The target was an anti-anti-sigma factor from Micromonospora.

Target sequence: MFSIRSSGAGLAPRTLHLSGELDMAVSGHLRDAVERTLAATSTQWLIVDLQDTTLIDSGAVKEFVDVHRFAARQGRVLILHNANGIVAEVLRVTGVAATLGRPANRPTGTIYGSPTGR

Starting binder sequence: SERGRELIEIAKDVFLGDPGDPEAYRRFREDLRRLAKEYLTPEEDIREFRDVIGRAEELIRLWAPFADRPSYRRDIRFYRRAVRDTKEILREAQ

This is the structural model for those sequences.
């Protein structure tokens, strides 16, 4: 069971807060929230906050990759932030933590939580 | 080799991305077996396959406490079989 809550306004980066256990059921819901968020702001990056996320399976990992690619196709960067515990370990082992937070094959800018030039 | 690098990227998708696609796994296994027979397999490529396998084994360990849940049980069974089969193919190629 999971929930998605958005925060942020104005010039601040928008944040999607994911809570609970994420599985394939997050697909579609996260995509829709990302689409709405990117449509509501012109900032280059969107934060997905995983502080309260307690578990992810392979379907959720794939969805993070898919929404990151979706944002990148629009010139935006989706950043995963505050992963901890087993969630952080899964993201590290799959390589997702190393790749999310920067646009693929694009000129670099400042991105949240990562050095410039990635 | 170029074909070896392509198969390494496919292995990452199969073992670390979408584990529920049996057809993708079957094609990967057949292509890996063909690579092992038809090309010199550089030691560097073998090490990269072993790295991908090792990461899949770590995922199995991380998810094992949740194996009573259907999605985790399905993924763990798939990864265990895929790791075993791939190790056997690579061993036969050496």
């Amino acid at each position: 069971m999971f929930s998605i809550r958005s925060s942020g306004a104005g010039l601040a980066p928008r944040t999607l807060h994911l809570s609970g256990e994420l599985d394939m059921a997050v697909s579609g819901h996260l995509r829709d929230a990302v689409e709405r968020t990117l449509a509501a702001t012109s900032t280059q990056w969107l934060i997905v906050d995983l502080q309260d996320t307690t578990l992810i399976d392979s379907g959720a990992v794939k969805e993070f990759v898919d929404v990151h690619r979706f944002a990148a196709r629009q010139g935006r960067v989706l950043i995963l932030h505050n992963a901890n515990g087993i969630v952080a370990e899964v993201l590290r082992v799959t390589g997702v933590a190393a790749t999310l937070g920067r646009p693929a094959n694009r000129p670099t800018g400042t991105i949240y939580g990562s050095p410039t030039g990635r | 080799s170029e074909r070896g690098r392509e198969l390494i990227e496919i292995a990452k998708d199969v073992f670390l991305g979408d584990p529920g696609d049996p057809e993708a796994y079957r094609r990967f296994r057949e292509d890996l077996r063909r690579l092992a027979k038809e090309y010199l397999t550089p030691e560097e490529d073998i090490r990269e396959f072993r790295d991908v396998i090792g990461r899949a084994e770590e995922l199995i360990r991380l998810w094992a406490p949740f194996a009573d849940r259907p999605s985790y049980r399905r993924d763990i069974r798939f990864y265990r079989r895929a790791v075993r089969d791939t190790k056997e193919i690579l061993r036969e190629a050496q």

All structures, and all verdicts on whether an edit strengthened, weakened or maintained binding, were computed rather than measured.

## Design 1: W63->Y + Y72->I

Binder W63, in helix 3, hydrogen-bonded to the backbone of target I56 and lay against D57, S58 and V90. Binder Y72, in helix 4, covered target L55, I56 and D57, bonding to the backbone of the last two. The takeaway was that predicted binding improved, and this became the parent sequence.

The binder shifted, with Y63 keeping the backbone bond and target V90, I72 touching target L55 and D57, and binder R69 reaching target L55. The new placement may have helped, but neither edit could be credited alone.

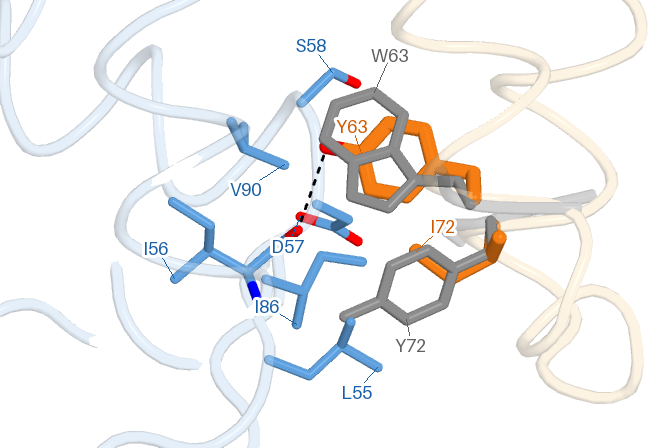
W63->Y + Y72->I near target L55, I56, D57, S58, I86 and V90, with the old binder overlaid on the new pose (old side chains gray, new orange, target residues blue). Only one of the repeated predictions is pictured each time, with dashes for its possible hydrogen bonds; some don't hold up in repeat predictions, and the text doesn't count them.

## Design 2: F28->V + Y63->E

Binder F28, in helix 2, had no lasting target contact, while Y63 met the target's I56 backbone and V90. With these edits, the modelled complex seemed about as tightly bound, and the parent sequence stayed.

In a shifted pose, V28 reached target P115 and E63 only grazed target I56 and V90. Either the backbone bond was dispensable or the new contact offset its loss.

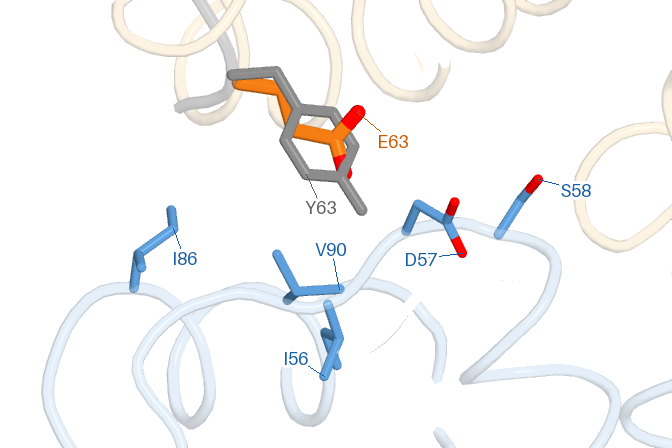
Y63->E beside target I56, D57, S58, I86 and V90.

## Design 3: I10->L + D18->W

Binder I10, in helix 1, did not engage the target, and loop residue D18 rested against target K62. The resulting binder was predicted to be about as tight as the parent sequence, which was retained.

L10 stayed off the interface and W18 still met target K62, so the large ring apparently found nothing extra to grip.

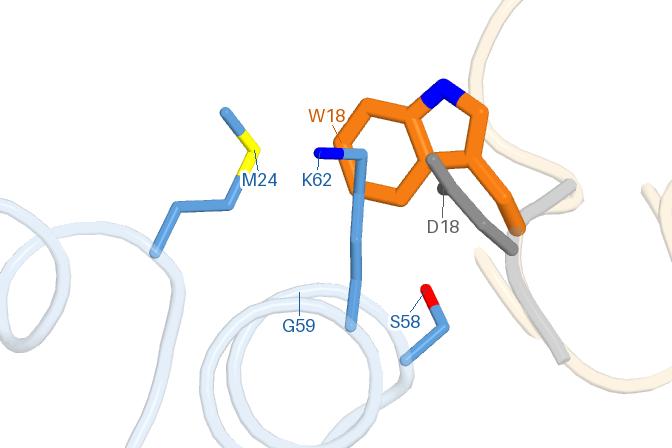
D18->W beside target M24, S58, G59 and K62.

## Design 4: I72->A + Y79->M

In the binder's helix 4, I72 touched target L55 and D57, and Y79 brushed target S58. The computed outcome for binding was a decline, and the edits were dropped.

The pose moved and A72 lost both contacts, while M79 still brushed target S58. Alanine was probably too short to cover target L55, although that edit was not tested alone.

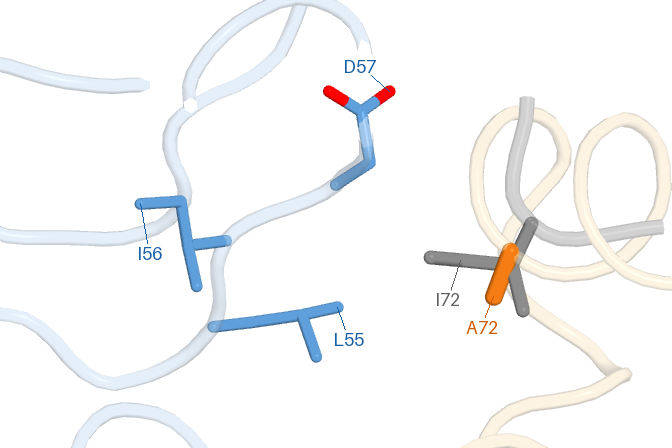
I72->A beside target L55, I56 and D57.

## Design 5: V14->T

Binder V14, in helix 1, had no consistent partner on the target. The edit had a neutral influence on predicted binding and was not kept.

The binder shifted, but T14 found no partner either, which may explain why a polar residue of similar size was tolerated.

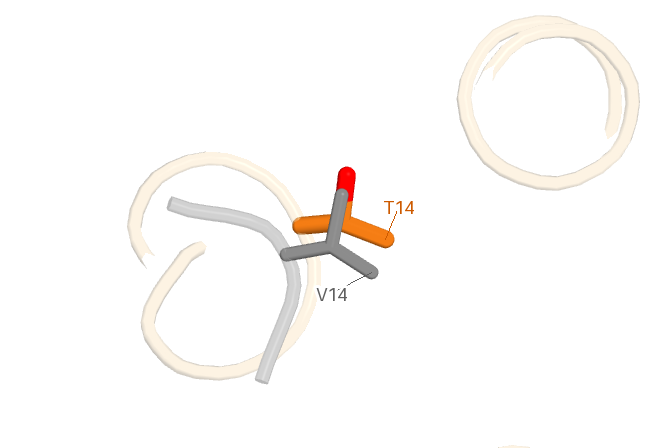
V14->T, with the old binder overlaid on the new pose and no target residue near enough to draw.

## Design 6: L7->R + Y63->K

Binder L7, in helix 1, lay off the interface, whereas Y63 bonded to the target's I56 backbone and touched V90. Predicted binding deteriorated sharply, and the parent sequence stood.

The variant could not be placed reliably, so no contacts explained the result. Lysine may have put a charge against a nonpolar patch, though glutamate had been tolerated there, or R7 may have disturbed the binder's fold.

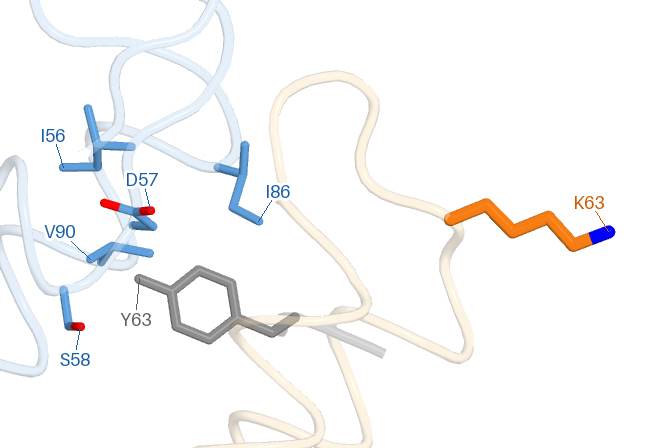
Y63->K, overlaid on the earlier design's pose, beside target I56, D57, S58, I86 and V90.

## Design 7: L16->F + Y63->W

Binder L16, in helix 1, leaned on target T94, and Y63 met target I56 and V90. With these edits, the modelled complex seemed more tightly bound, and both entered the parent sequence.

F16 stayed on target T94, while the restored W63 kept tyrosine's contacts and added target D57 and S58. The pose shifted, and binder R55 gained hydrogen bonds to the backbone of target V93 and T94. The larger rings may have seated the binder better, but their contributions were not separated.

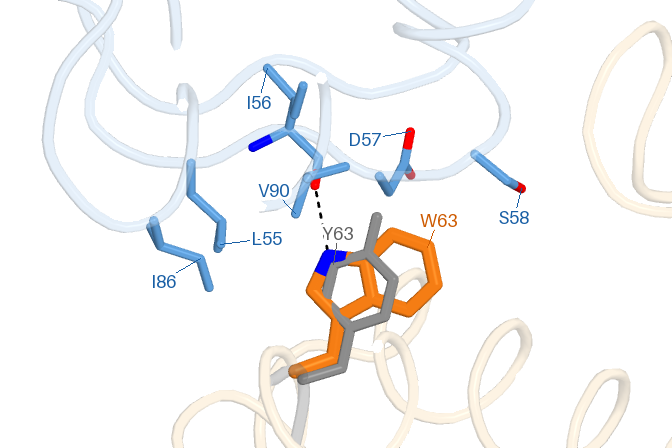
Y63->W beside target L55, I56, D57, S58, I86 and V90.

## Design 8: F16->N + D75->I

Binder F16 touched target T94. Binder D75, in helix 4, hydrogen-bonded to the backbone and side chain of target S58, close to the like-charged D57. The result was predicted to be a far looser binder than the parent sequence and was discarded.

N16 lost its contact, and I75 rested on target D57 without the S58 bonds. Binder D18 also left target K62, and binder R55 lost its backbone bonds. Removing nonpolar contact and polar anchoring together probably caused the drop.

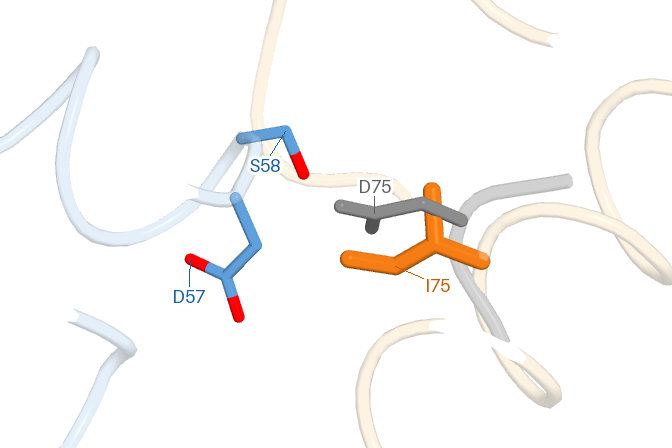
D75->I beside target D57 and S58.

## Design 9: W63->I

Binder W63 bonded to the target's I56 backbone and covered D57, S58 and V90. The computed outcome for binding was essentially no change, and tryptophan stayed.

In a shifted pose, I63 only skimmed target V90, and binder L59 left target V93 and T94. The contacts did not explain why these losses cost so little.

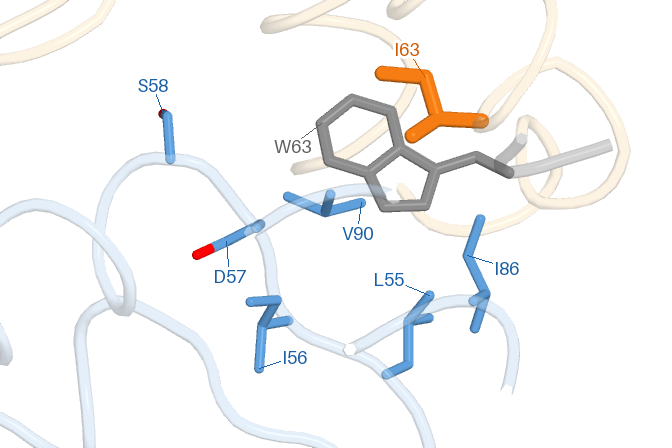
W63->I beside target L55, I56, D57, S58, I86 and V90.

## Design 10: R55->P + L62->A

In the binder's helix 3, R55 lay against target V93 and bonded to the V93 and T94 backbone, while L62 covered target I86, E89 and V90. The pair strongly disfavored predicted binding and was dropped.

P55 hardly reached target V93, and A62 kept only target E89. Lost hydrogen bonds, lost nonpolar contact and proline's tendency to disrupt helices could all have contributed.

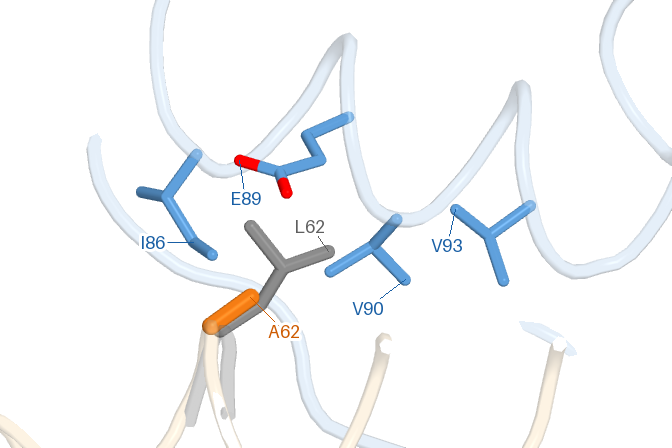
L62->A beside target I86, E89, V90 and V93.

## Design 11: L62->I

Binder L62 sat against target I86, E89 and V90. The takeaway here was that predicted binding held steady, so the parent sequence kept leucine.

I62 retained target I86 and E89 but not V90, suggesting that an equally large nonpolar side chain sufficed despite different branching.

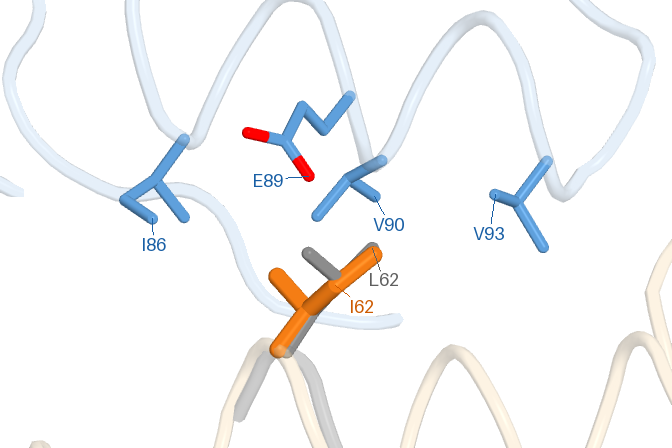
L62->I beside target I86, E89, V90 and V93.

## Design 12: K37->R + E58->A

Binder K37, in helix 2, lay off the interface. Binder E58, in helix 3, formed a salt bridge with target R92, touched V93 and sat near E89. With these edits, the modelled complex seemed just as tightly bound, and neither was kept.

R37 found no partner, and A58 retained only target V93. Losing the salt bridge may have been balanced by relieving repulsion from target E89.

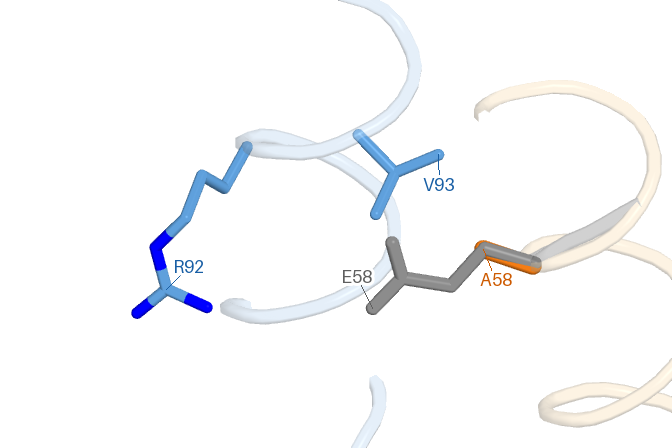
E58->A beside target R92 and V93.

## Design 13: R55->Q

Binder R55 hydrogen-bonded to the backbone of target V93 and T94 and lay along V93. The variant was predicted to bind more loosely than the parent sequence and was set aside.

Q55 made neither bond and only grazed target V93. This single edit pointed to the value of arginine's long reach and its hydrogen-bond donors, which suit backbone carbonyls at a helix end.

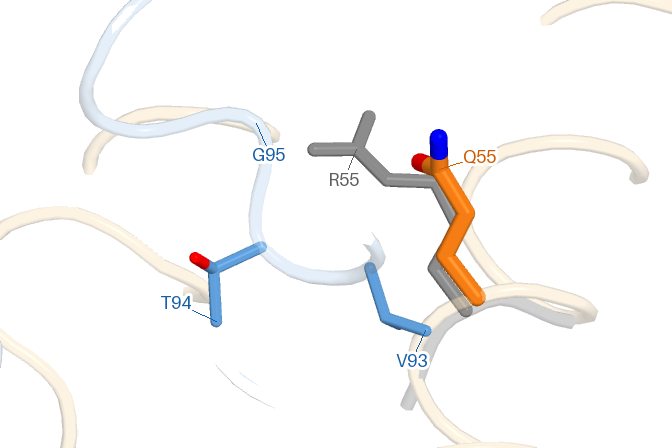
R55->Q beside target V93, T94 and G95.

## Design 14: F16->Y + D75->N

Binder F16 met target T94, and binder D75 bonded to target S58 near D57. The computed outcome was a decline in binding, leaving the parent sequence unchanged.

Y16 still met target T94 and N75 kept the bonds to target S58, but binder L62 lost target I86. These modest changes did not clearly explain the result; the added hydroxyl or the missing charge could have been responsible.

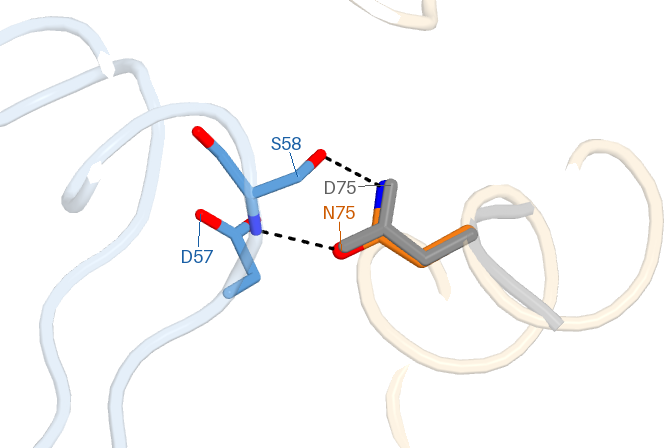
D75->N beside target D57 and S58.

## Design 15: G17->I

Binder G17, in the loop after helix 1, had no stable target contact. The edit favored predicted binding and was carried into the parent sequence.

I17 reached target Y112 and the pose shifted. Binder F16 moved from target T94 to V61 and V65, while binder F15 took over target T94. The gain probably reflected both the new side chain and this wider nonpolar footprint.

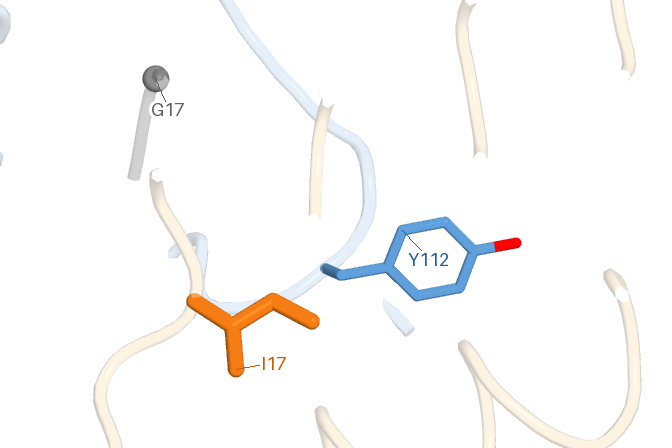
G17->I beside target Y112, with the old binder overlaid on the new pose.

## Design 16: F15->H + E58->T

Binder F15, in helix 1, touched target T94, and binder E58 paired with target R92 beside V93 and E89. Predicted binding held steady, and the edits were not adopted.

H15 kept target T94, T58 merely brushed target V93, and binder L62 lost target V90. Histidine apparently could stand in for phenylalanine, and the salt bridge again looked dispensable.

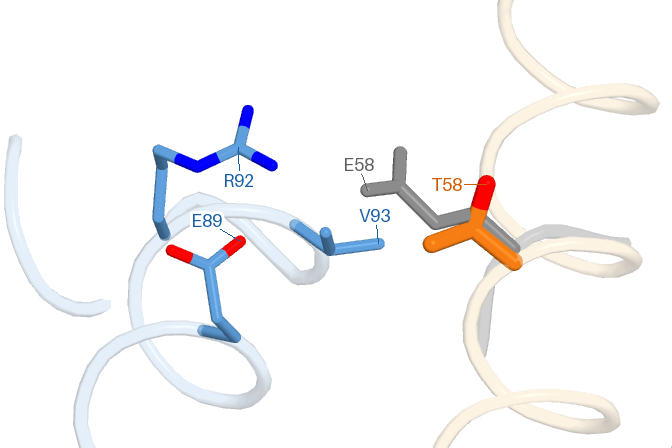
E58->T beside target E89, R92 and V93.

## Design 17: I10->V + R27->F

Neither binder I10, in helix 1, nor R27, in helix 2, touched the target consistently. With these edits, the modelled complex seemed about as tightly bound, and the parent sequence stayed.

F27 lay against target Y112 and V10 grazed it. Extra contact may have added little because the parent sequence already covered that ring.

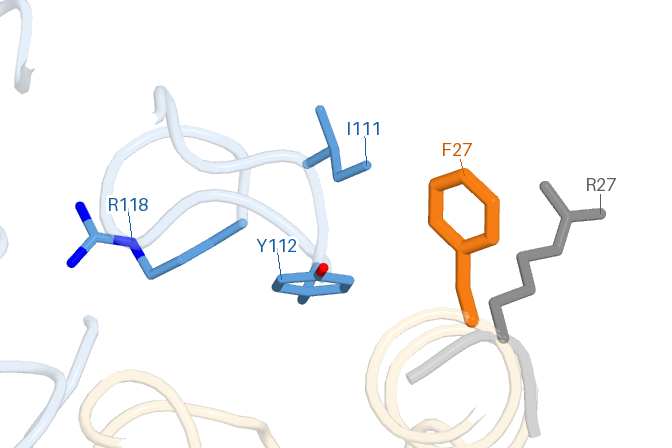
R27->F beside target I111, Y112 and R118.

## Overall best design

Design 15 ranked best, with predicted binding far better than the start and a confidently modelled interface. It carried L16->F + G17->I + Y72->I, with position 63 back at tryptophan.

Final binder sequence: SERGRELIEIAKDVFFIDPGDPEAYRRFREDLRRLAKEYLTPEEDIREFRDVIGRAEELIRLWAPFADRPSIRRDIRFYRRAVRDTKEILREAQ

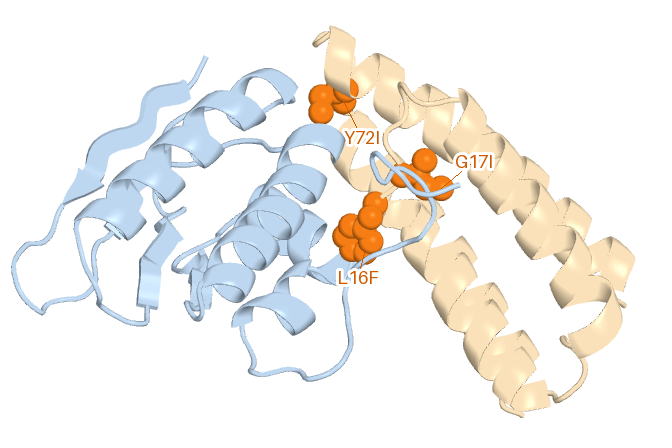
The final complex, with the target pale blue, the binder pale orange and side chains that differ from the start as orange spheres.

## What the target wants

The predictions favored broad nonpolar coverage with a few polar anchors. Binder L59 and L62 covered the target's I86 to T94 stretch, with leucine or isoleucine serving at 62. Binder F16 met target V61, V65 and V96, binder I17 joined A24 and F28 around target Y112, and binder I72 covered target L55. The favored anchors were arginine at binder 55, for the target's V93 backbone, and probably aspartate at binder 75, for target S58.

Binder position 63 held tryptophan but tolerated isoleucine, and position 58 did not appear to need its salt bridge. The clearest edit to avoid was R55->Q. The predictions also disfavored binders with proline at 55, alanine at 62 or 72, lysine at 63, arginine at 7, a polar group at 16 or a replacement for D75, although each of these was seen only alongside another edit.